Scientist: A tryptophan lies amid the aromatic and aliphatic side chains of this mostly helical site on serine acetyltransferase from Gammaproteobacteria.

The target sequence is: MWANYIKSDLSRYVGEDNLNYKSFLKEYFLNTGFKFSVWLRIAKFSHSPVLKTIARFQHLRFKQKYLLDISIKADIGYGLYLGHGGGIMVNRTAKLGNNVNLSPFTTIGSNHENAAEIGDNVYIGPNVSIVEDVKIGDNVKIGAGAVVTRDVPSSATAVGVPVKVLKIDDTPNEYVINRWQSHH

The starting minibinder, 71 residues long, is: SDDFDEEEIEEAMDDARELAVALKKHGVDKNGDFSQEMIRLIAKYYLDLLRAGASPKNAMDEVIELMKANA

Backbone model:
């Protein structure tokens, strides 16, 4: 189970055709976001007590070192892309679909309600704050610096403080590359 | 750059070479030779596991398991 999630995350950096141990090792040391997602997935899904314990220490270590506060309890689909990562917070009640890009300094938070539910193939730009109790659809682009205070419909490009929908365009989201296309 | 200086990597290179042999026995890249670059990356990954508190045995077992999963 955790191996499939790790493969899906790696594919976002190198493409499905380039999944192998060489690309794994290179990306692990090239992209801190991928390194972090390895331990996030093992900590959540491993059935081995030893491996799960190692992963929980790695998750905590990299949370503190890289400021990647993504809860193991968050429901995150395949193909998570964090890039070089940093300053990202995702509350334990958040639900993210497949092929989500989280850019640096983005917060998916909660105080009194569940954190946001986010669909598939979504780009979240840098310095975005997403308040609790909102739904973001599929194929959405959230512009840098936005404060998402309301639902964002599928295929929207949304920007601003508070967020406003600029347009709706069903063409595939160009910021979400190397999509995990698995039929598994 | 990364968290490891050259002395740390060099000290782990013998373990990394043992891991490369074990990975070939487990079918990872049977037809290829692990380049020096790849052996150094294996060494760094092994060192990451040791820093997480894994014993040397558990660290070696984890490297093998994860590399097989990505084979």
């Amino acid at each position: 189970m955790w191996a499939n999630y790790i493969k899906s995350d790696l594919s976002r950096y190198v493409g499905e055709d380039n999944l192998n141990y060489k690309s794994f090792l290179k990306e692990y040391f090239l992209n801190t976001g991928f390194k972090f997602s390895v331990w996030l997935r093992i900590a959540k899904f491993s059935h081995s007590p030893v491996l799960k314990t190692i992963a929980r220490f790695q998750h905590l270590r990299f949370k503190q070192k890289y400021l990647l506060d993504i809860s193991i309890k968050a429901d995150i689909g395949y193909g998570l892309y964090l890039g070089h990562g940093g300053g990202i917070m995702v509350n334990r009640t958040a639900k993210l679909g497949n092929n989500v890009n989280l850019s640096p300094f983005t917060t998916i938070g909660s105080n009194h309600e569940n954190a946001a539910e986010i669909g598939d193939n979504v780009y979240i730009g840098p310095n975005v704050s997403i308040v609790e109790d909102v739904k973001i659809g599929d194929n959405v682009k959230i512009g840098a610096g936005a404060v998402v205070t309301r639902d964002v419909p599928s295929s929207a490009t949304a920007v601003g403080v508070p967020v406003k929908v600029l347009k709706i365009d069903d063409t595939p989201n160009e910021y979400v590359i190397n999509r995990w296309q698995s039929h598994h | 750059s990364d968290d490891f200086d050259e002395e740390e990597i060099e000290e782990a290179m013998d373990d990394a070479r043992e891991l490369a042999v074990a990975l070939k026995k487990h079918g990872v890249d049977k037809n290829g030779d692990f380049s020096q670059e790849m052996i150094r990356l294996i060494a760094k990954y092994y060192l990451d596991l040791l820093r997480a508190g894994a014993s040397p045995k558990n660290a070696m077992d984890e490297v093998i398991e994860l590399m097989k999963a990505n084979a």

How does it sit on the target?

Colleague: All structures and outcomes here are computed, with no experimental confirmation. The binder's second helix lies against that tryptophan, the target's Trp39, and nearby Leu25, Tyr28 and Phe29. Its third helix meets the target's Trp2 and Phe24. Each candidate is compared with the reference, meaning the best design so far.

Scientist: What does Y45F do in the second helix?

Colleague: It is predicted to strengthen binding greatly, and becomes the reference. Phenylalanine keeps tyrosine's contacts with the target's Leu25, Tyr28, Phe29 and Trp39, and adds Phe24. These greasy surroundings probably suit a ring with no hydroxyl to bury.

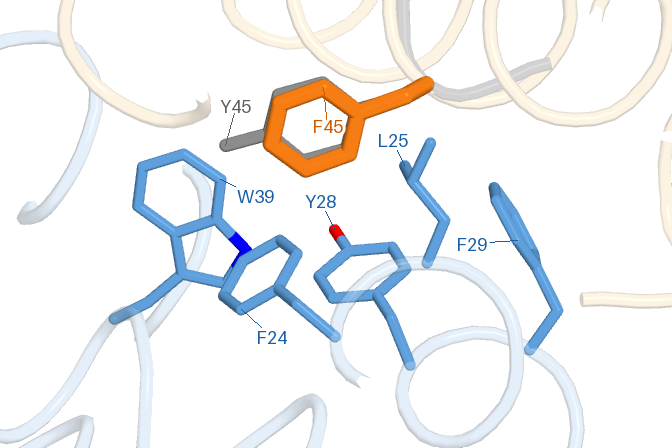
Y45F, with the old side chain gray, the new one orange, and target residues Phe24, Leu25, Tyr28, Phe29 and Trp39 blue. Here and below, any dashes link polar atoms that lie close in one sampled model; the description keeps to bonds found in a majority of the models.

Scientist: And D48T, one turn along?

Colleague: The modelled interaction gets much weaker. Aspartate forms a salt bridge with the target's Arg61 and hydrogen bonds with Tyr28 and, through backbone, Gln58. Threonine only grazes the area, so losing those polar links is the likely cost.

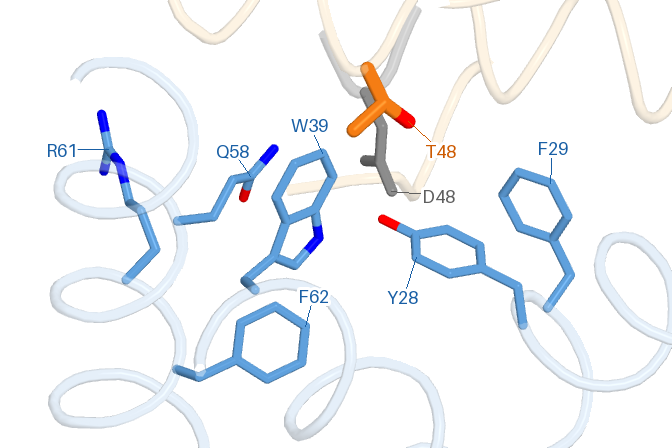
D48T beside target residues Tyr28, Gln58 and Arg61.

Scientist: What about L41E+D48E+A69D, spanning both helices?

Colleague: Predicted binding weakens sharply. Glu48 retains the salt bridge, and Asp69 touches the target's Ala3. However, binder Leu41 covers the target's Leu25, Lys26 and Phe29, whereas glutamate reaches only Leu25. Charge on that hydrophobic patch may hurt, though no mutation is isolated.

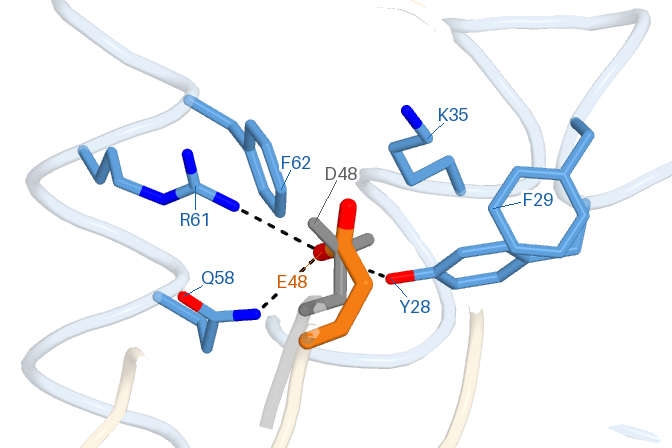
D48E with target residues Tyr28, Gln58 and Arg61.

Scientist: How does S1W+N70V fare, at the two ends?

Colleague: Expected binding is about the same. Ser1 hardly engages the target, and tryptophan finds no lasting partner. Valine keeps Asn70's contact with the target's Phe24 but lacks its backbone hydrogen bond to Tyr21.

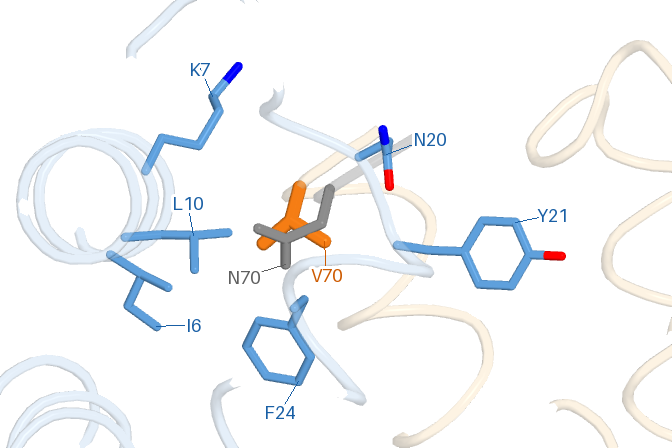
N70V near target residues Tyr21 and Phe24.

Scientist: What happens with F45W?

Colleague: This mutation is predicted to weaken binding greatly. Tryptophan keeps most of phenylalanine's neighbours but loses the target's Trp39, and the contacts of binder Asp48 shift. The pocket seems to prefer phenylalanine to either larger, more polar ring.

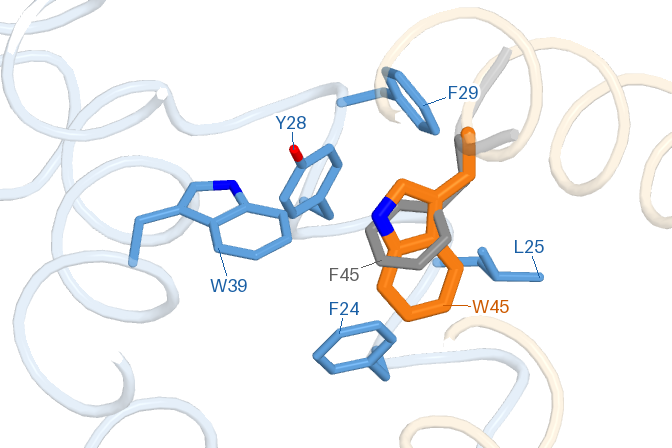
F45W among target residues Phe24, Tyr28, Phe29 and Trp39.

Scientist: And F34R+N70K?

Colleague: The modelled interaction gets weaker. Binder Phe34, in a loop, rests against the target's Tyr21, while arginine holds no stable contact. Lys70 reaches the target's Ala3 and Ile6 but gives up the backbone bond to Tyr21. Either change around that tyrosine could be responsible.

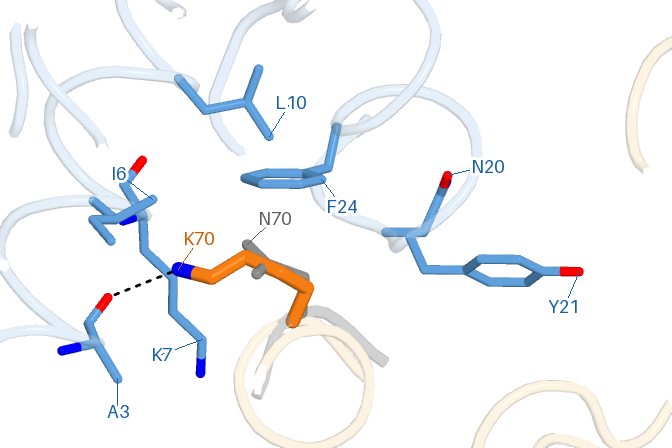
N70K with target residues Ala3, Ile6, Tyr21 and Phe24.

Scientist: What of L41F+K44L, in the second helix?

Colleague: Binding is predicted to be much weaker. Both positions keep their partners, including the target's Phe29, so their contacts don't explain it. Elsewhere, binder Asp29 loses its salt bridge to the target's Lys22, perhaps reflecting a shifted fit.

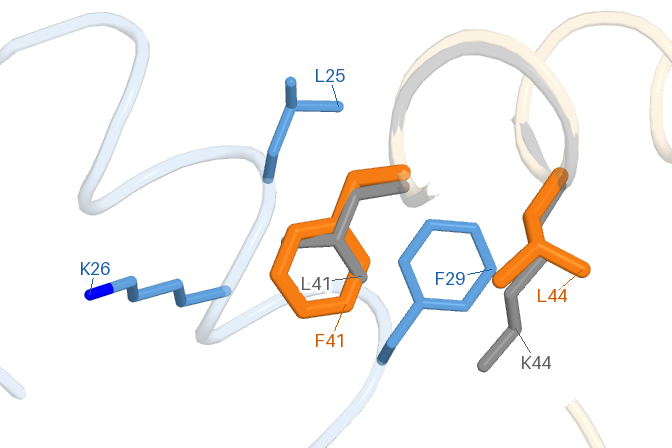
L41F+K44L against target residues Leu25, Lys26 and Phe29.

Scientist: How about N70H alone?

Colleague: Predicted binding holds steady. Histidine preserves the backbone bond to the target's Tyr21 and the contact with Phe24, and also leans on Ile6 and Tyr21, without evident benefit.

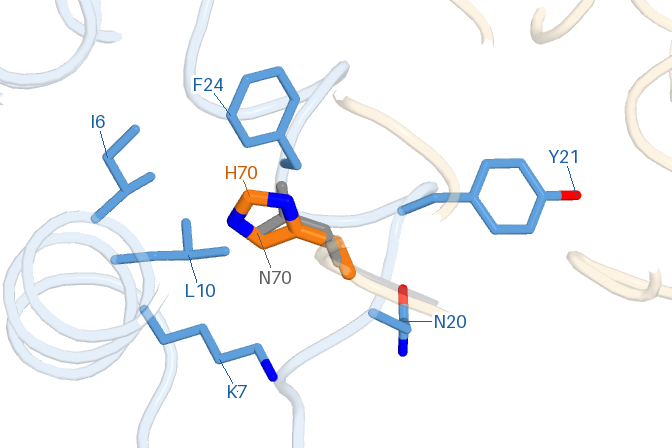
N70H beside target residues Ile6, Tyr21 and Phe24.

Scientist: And S1D?

Colleague: The modelled interaction is essentially unchanged. Like serine, aspartate at this loop tip merely brushes the target around Lys35 and Lys65.

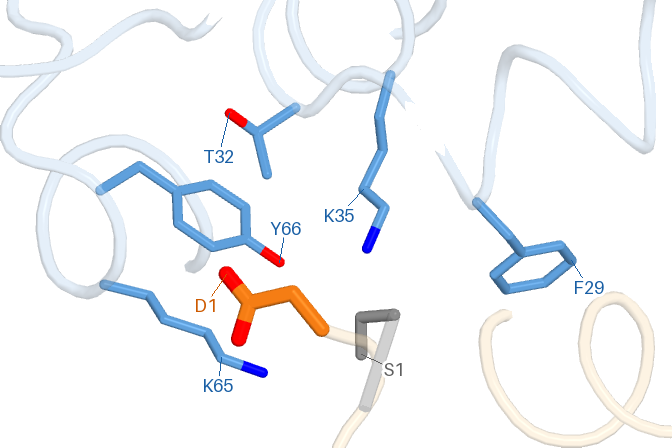
S1D near target residues Lys35, Lys65 and Tyr66.

Scientist: What does E62A+N70M do in the third helix?

Colleague: It is predicted to strengthen binding, and both mutations join the reference. Methionine keeps the backbone bond while spreading across the target's Ala3, Ile6, Lys7, Tyr21 and Phe24. Alanine largely withdraws from the target's Leu51, removing a charge beside a hydrophobic residue. Either could help.

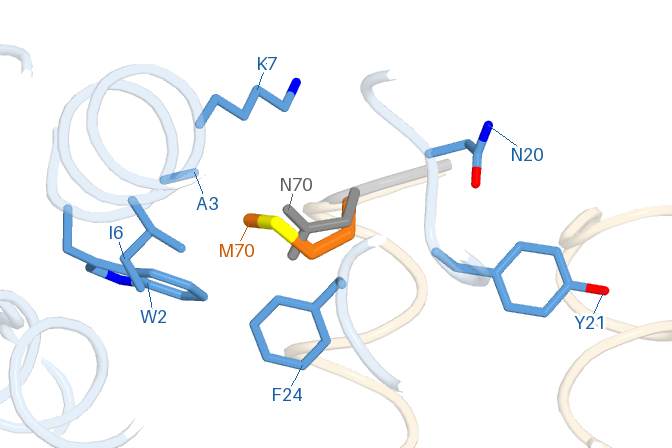
N70M among target residues Ala3, Ile6, Lys7, Tyr21 and Phe24.

Scientist: What about S1D+K44R?

Colleague: Expected binding stays level. In this reference, Ser1 hydrogen bonds to the backbone of the target's Phe29, and aspartate bonds to Tyr66 instead. Arg44 lies against Phe29 just as lysine does.

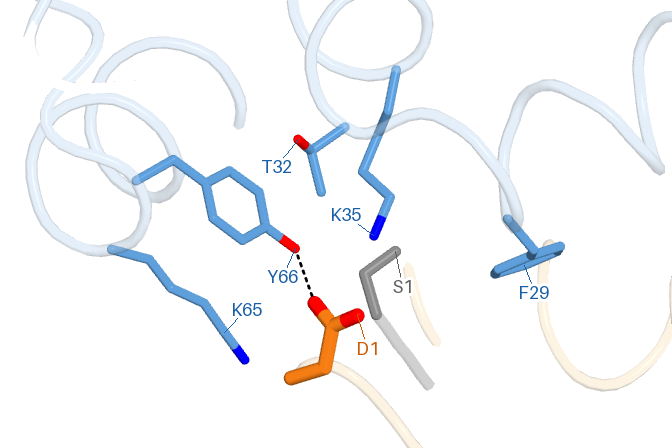
S1D with target residues Phe29 and Tyr66.

Scientist: And D3E, in the same loop?

Colleague: There is little change in predicted binding. Aspartate's salt bridge to the target's Lys65 disappears, and glutamate finds no replacement, suggesting that this pairing contributes little.

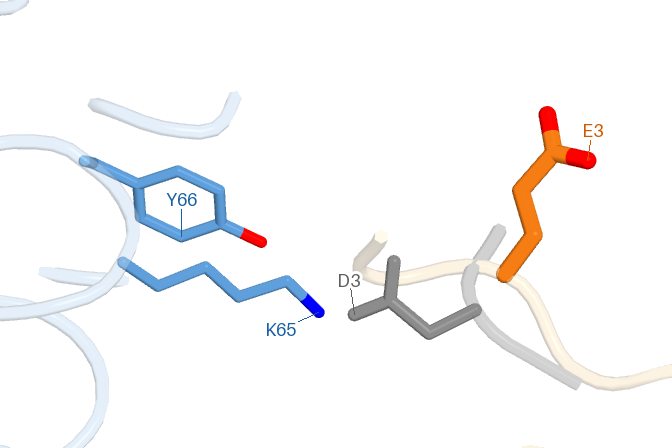
D3E near target residues Lys65 and Tyr66.

Scientist: How does D48S+L49M+R51E fare, in the second helix?

Colleague: The modelled interaction is about as strong as before. Ser48 loses aspartate's salt bridge and its bond to the target's Tyr28, but hydrogen bonds to Gln58 and Arg61. Glu51 replaces a positive charge near Arg61 with a salt bridge, which may compensate. Met49, like leucine, touches the target's Trp39.

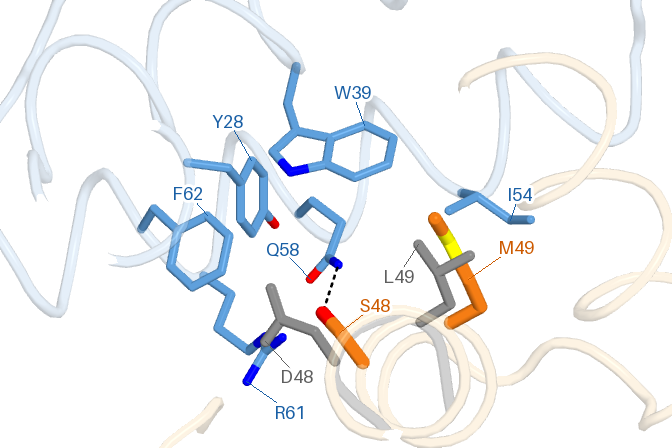
D48S+L49M with target residues Tyr28, Trp39, Gln58 and Arg61.

Scientist: What happens with D29P+L49I+L66I?

Colleague: The modelled interaction gets stronger, making this candidate the reference. Ile49 keeps the target's Trp39 and adds Ile54. In the third helix, Ile66 adds the target's Phe24 to Trp2, Trp39, Ile42 and Leu51. Pro29, in a loop, stays against the target's Tyr21 but drops aspartate's hydrogen bond there and its salt bridge to Lys22. Broader hydrophobic contact may outweigh those losses, though the credit cannot be divided.

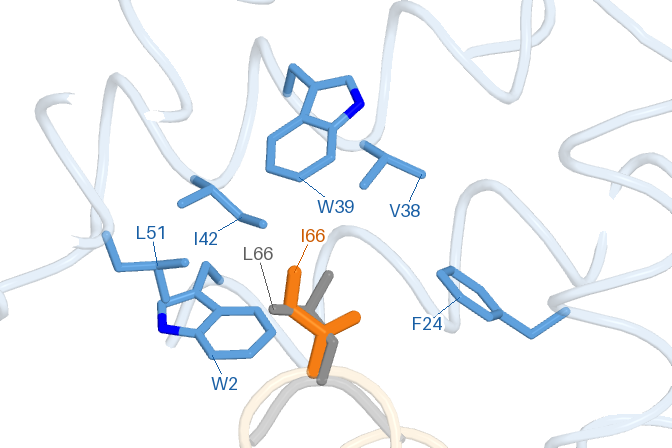
L66I among target residues Trp2, Phe24, Trp39, Ile42 and Leu51.

Scientist: And E65K+M70L, in the third helix?

Colleague: Predicted binding barely moves. Lys65 keeps glutamate's contact with the target's Leu51 but loses Trp2. Leu70 covers the same residues as methionine without the backbone bond to the target's Tyr21, so that bond appears dispensable.

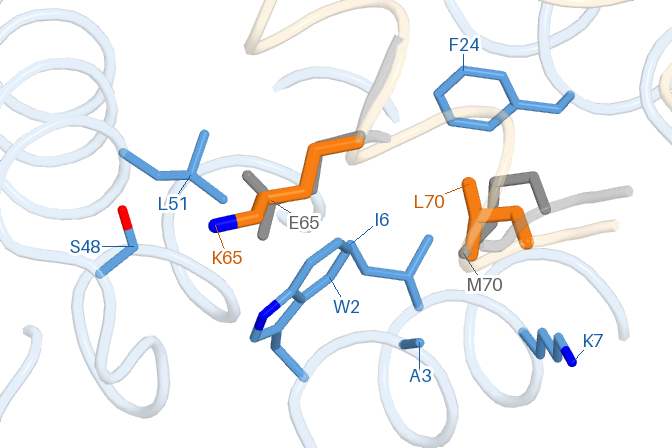
E65K+M70L with target residues Trp2, Ile6, Phe24 and Leu51.

Scientist: What about M38A+M60K?

Colleague: This candidate is expected to bind about equally well. In the second helix, Met38 meets the target's Tyr21, Lys22 and Lys26, while alanine scarcely reaches the surface. The contacts don't explain why that loss is tolerated. Position 60, in the third helix, has no regular partner either way.

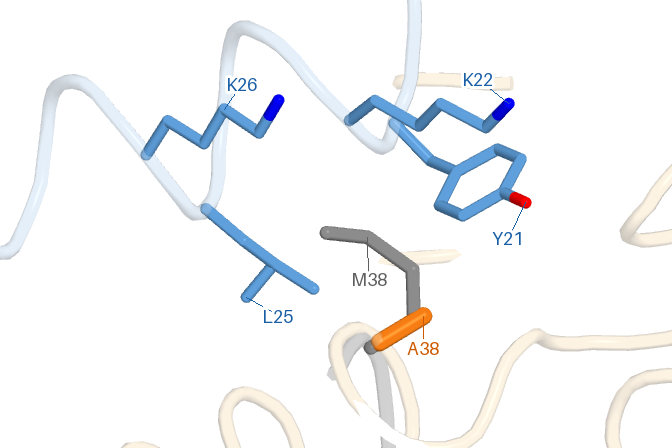
M38A near target residues Tyr21, Lys22 and Lys26.

Scientist: And A69V?

Colleague: It leaves modelled binding much the same. Near the third helix's end, valine keeps alanine's contact with the target's Trp2 and backbone bond to Lys7. It gains the target's Ala3 as binder Met70 loses it, possibly an even trade.

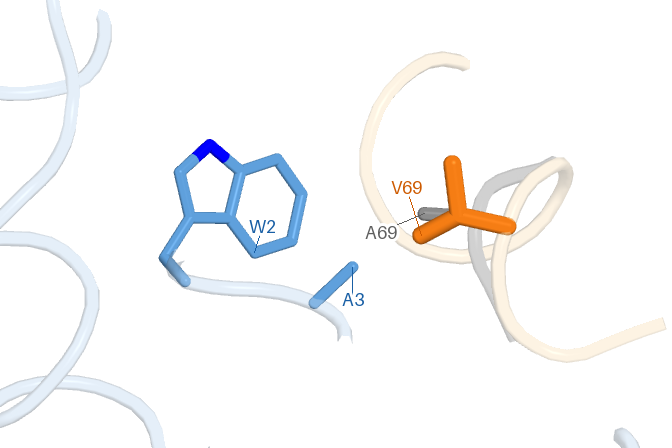
A69V beside target residues Trp2 and Ala3.

Scientist: Which candidate is best overall?

Colleague: The one carrying D29P+Y45F+L49I+E62A+L66I+N70M. It is predicted to bind much more strongly than the start, with a confidently modelled interface.

Its sequence is: SDDFDEEEIEEAMDDARELAVALKKHGVPKNGDFSQEMIRLIAKFYLDILRAGASPKNAMDAVIEIMKAMA

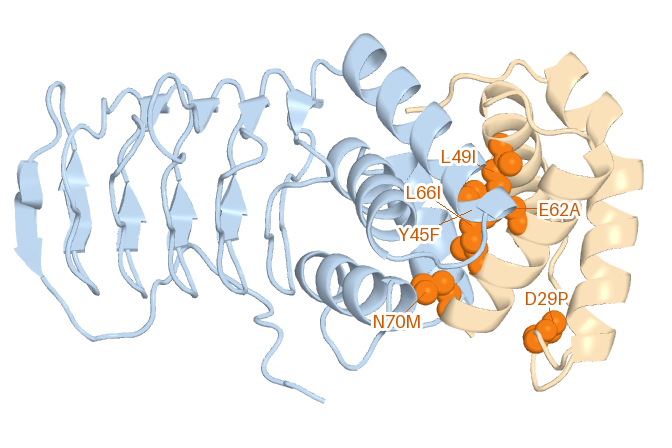
The whole complex, with the target pale blue, the binder pale orange, and side chains that differ from the start as orange spheres.

Scientist: So what does this target want from a binder?

Colleague: The predictions favor a closely fitted hydrophobic centre with a polar edge. The clearest preference is phenylalanine at binder position 45, against the target's Phe24 and Trp39. Position 48 appears to need polar links around the target's Gln58 and Arg61, supplied by aspartate, or by serine alongside Met49 and Glu51.

Binder Ile49, Ile66 and Met70 extend the hydrophobic contact, although they are favored only in combinations that include Pro29 or Ala62. Keeping binder Leu41 and Phe34 looks prudent, while positions 1 and 3 tolerate change. The predictions argue against tyrosine or tryptophan at 45, threonine at 48, and the combinations L41E+D48E+A69D, L41F+K44L and F34R+N70K.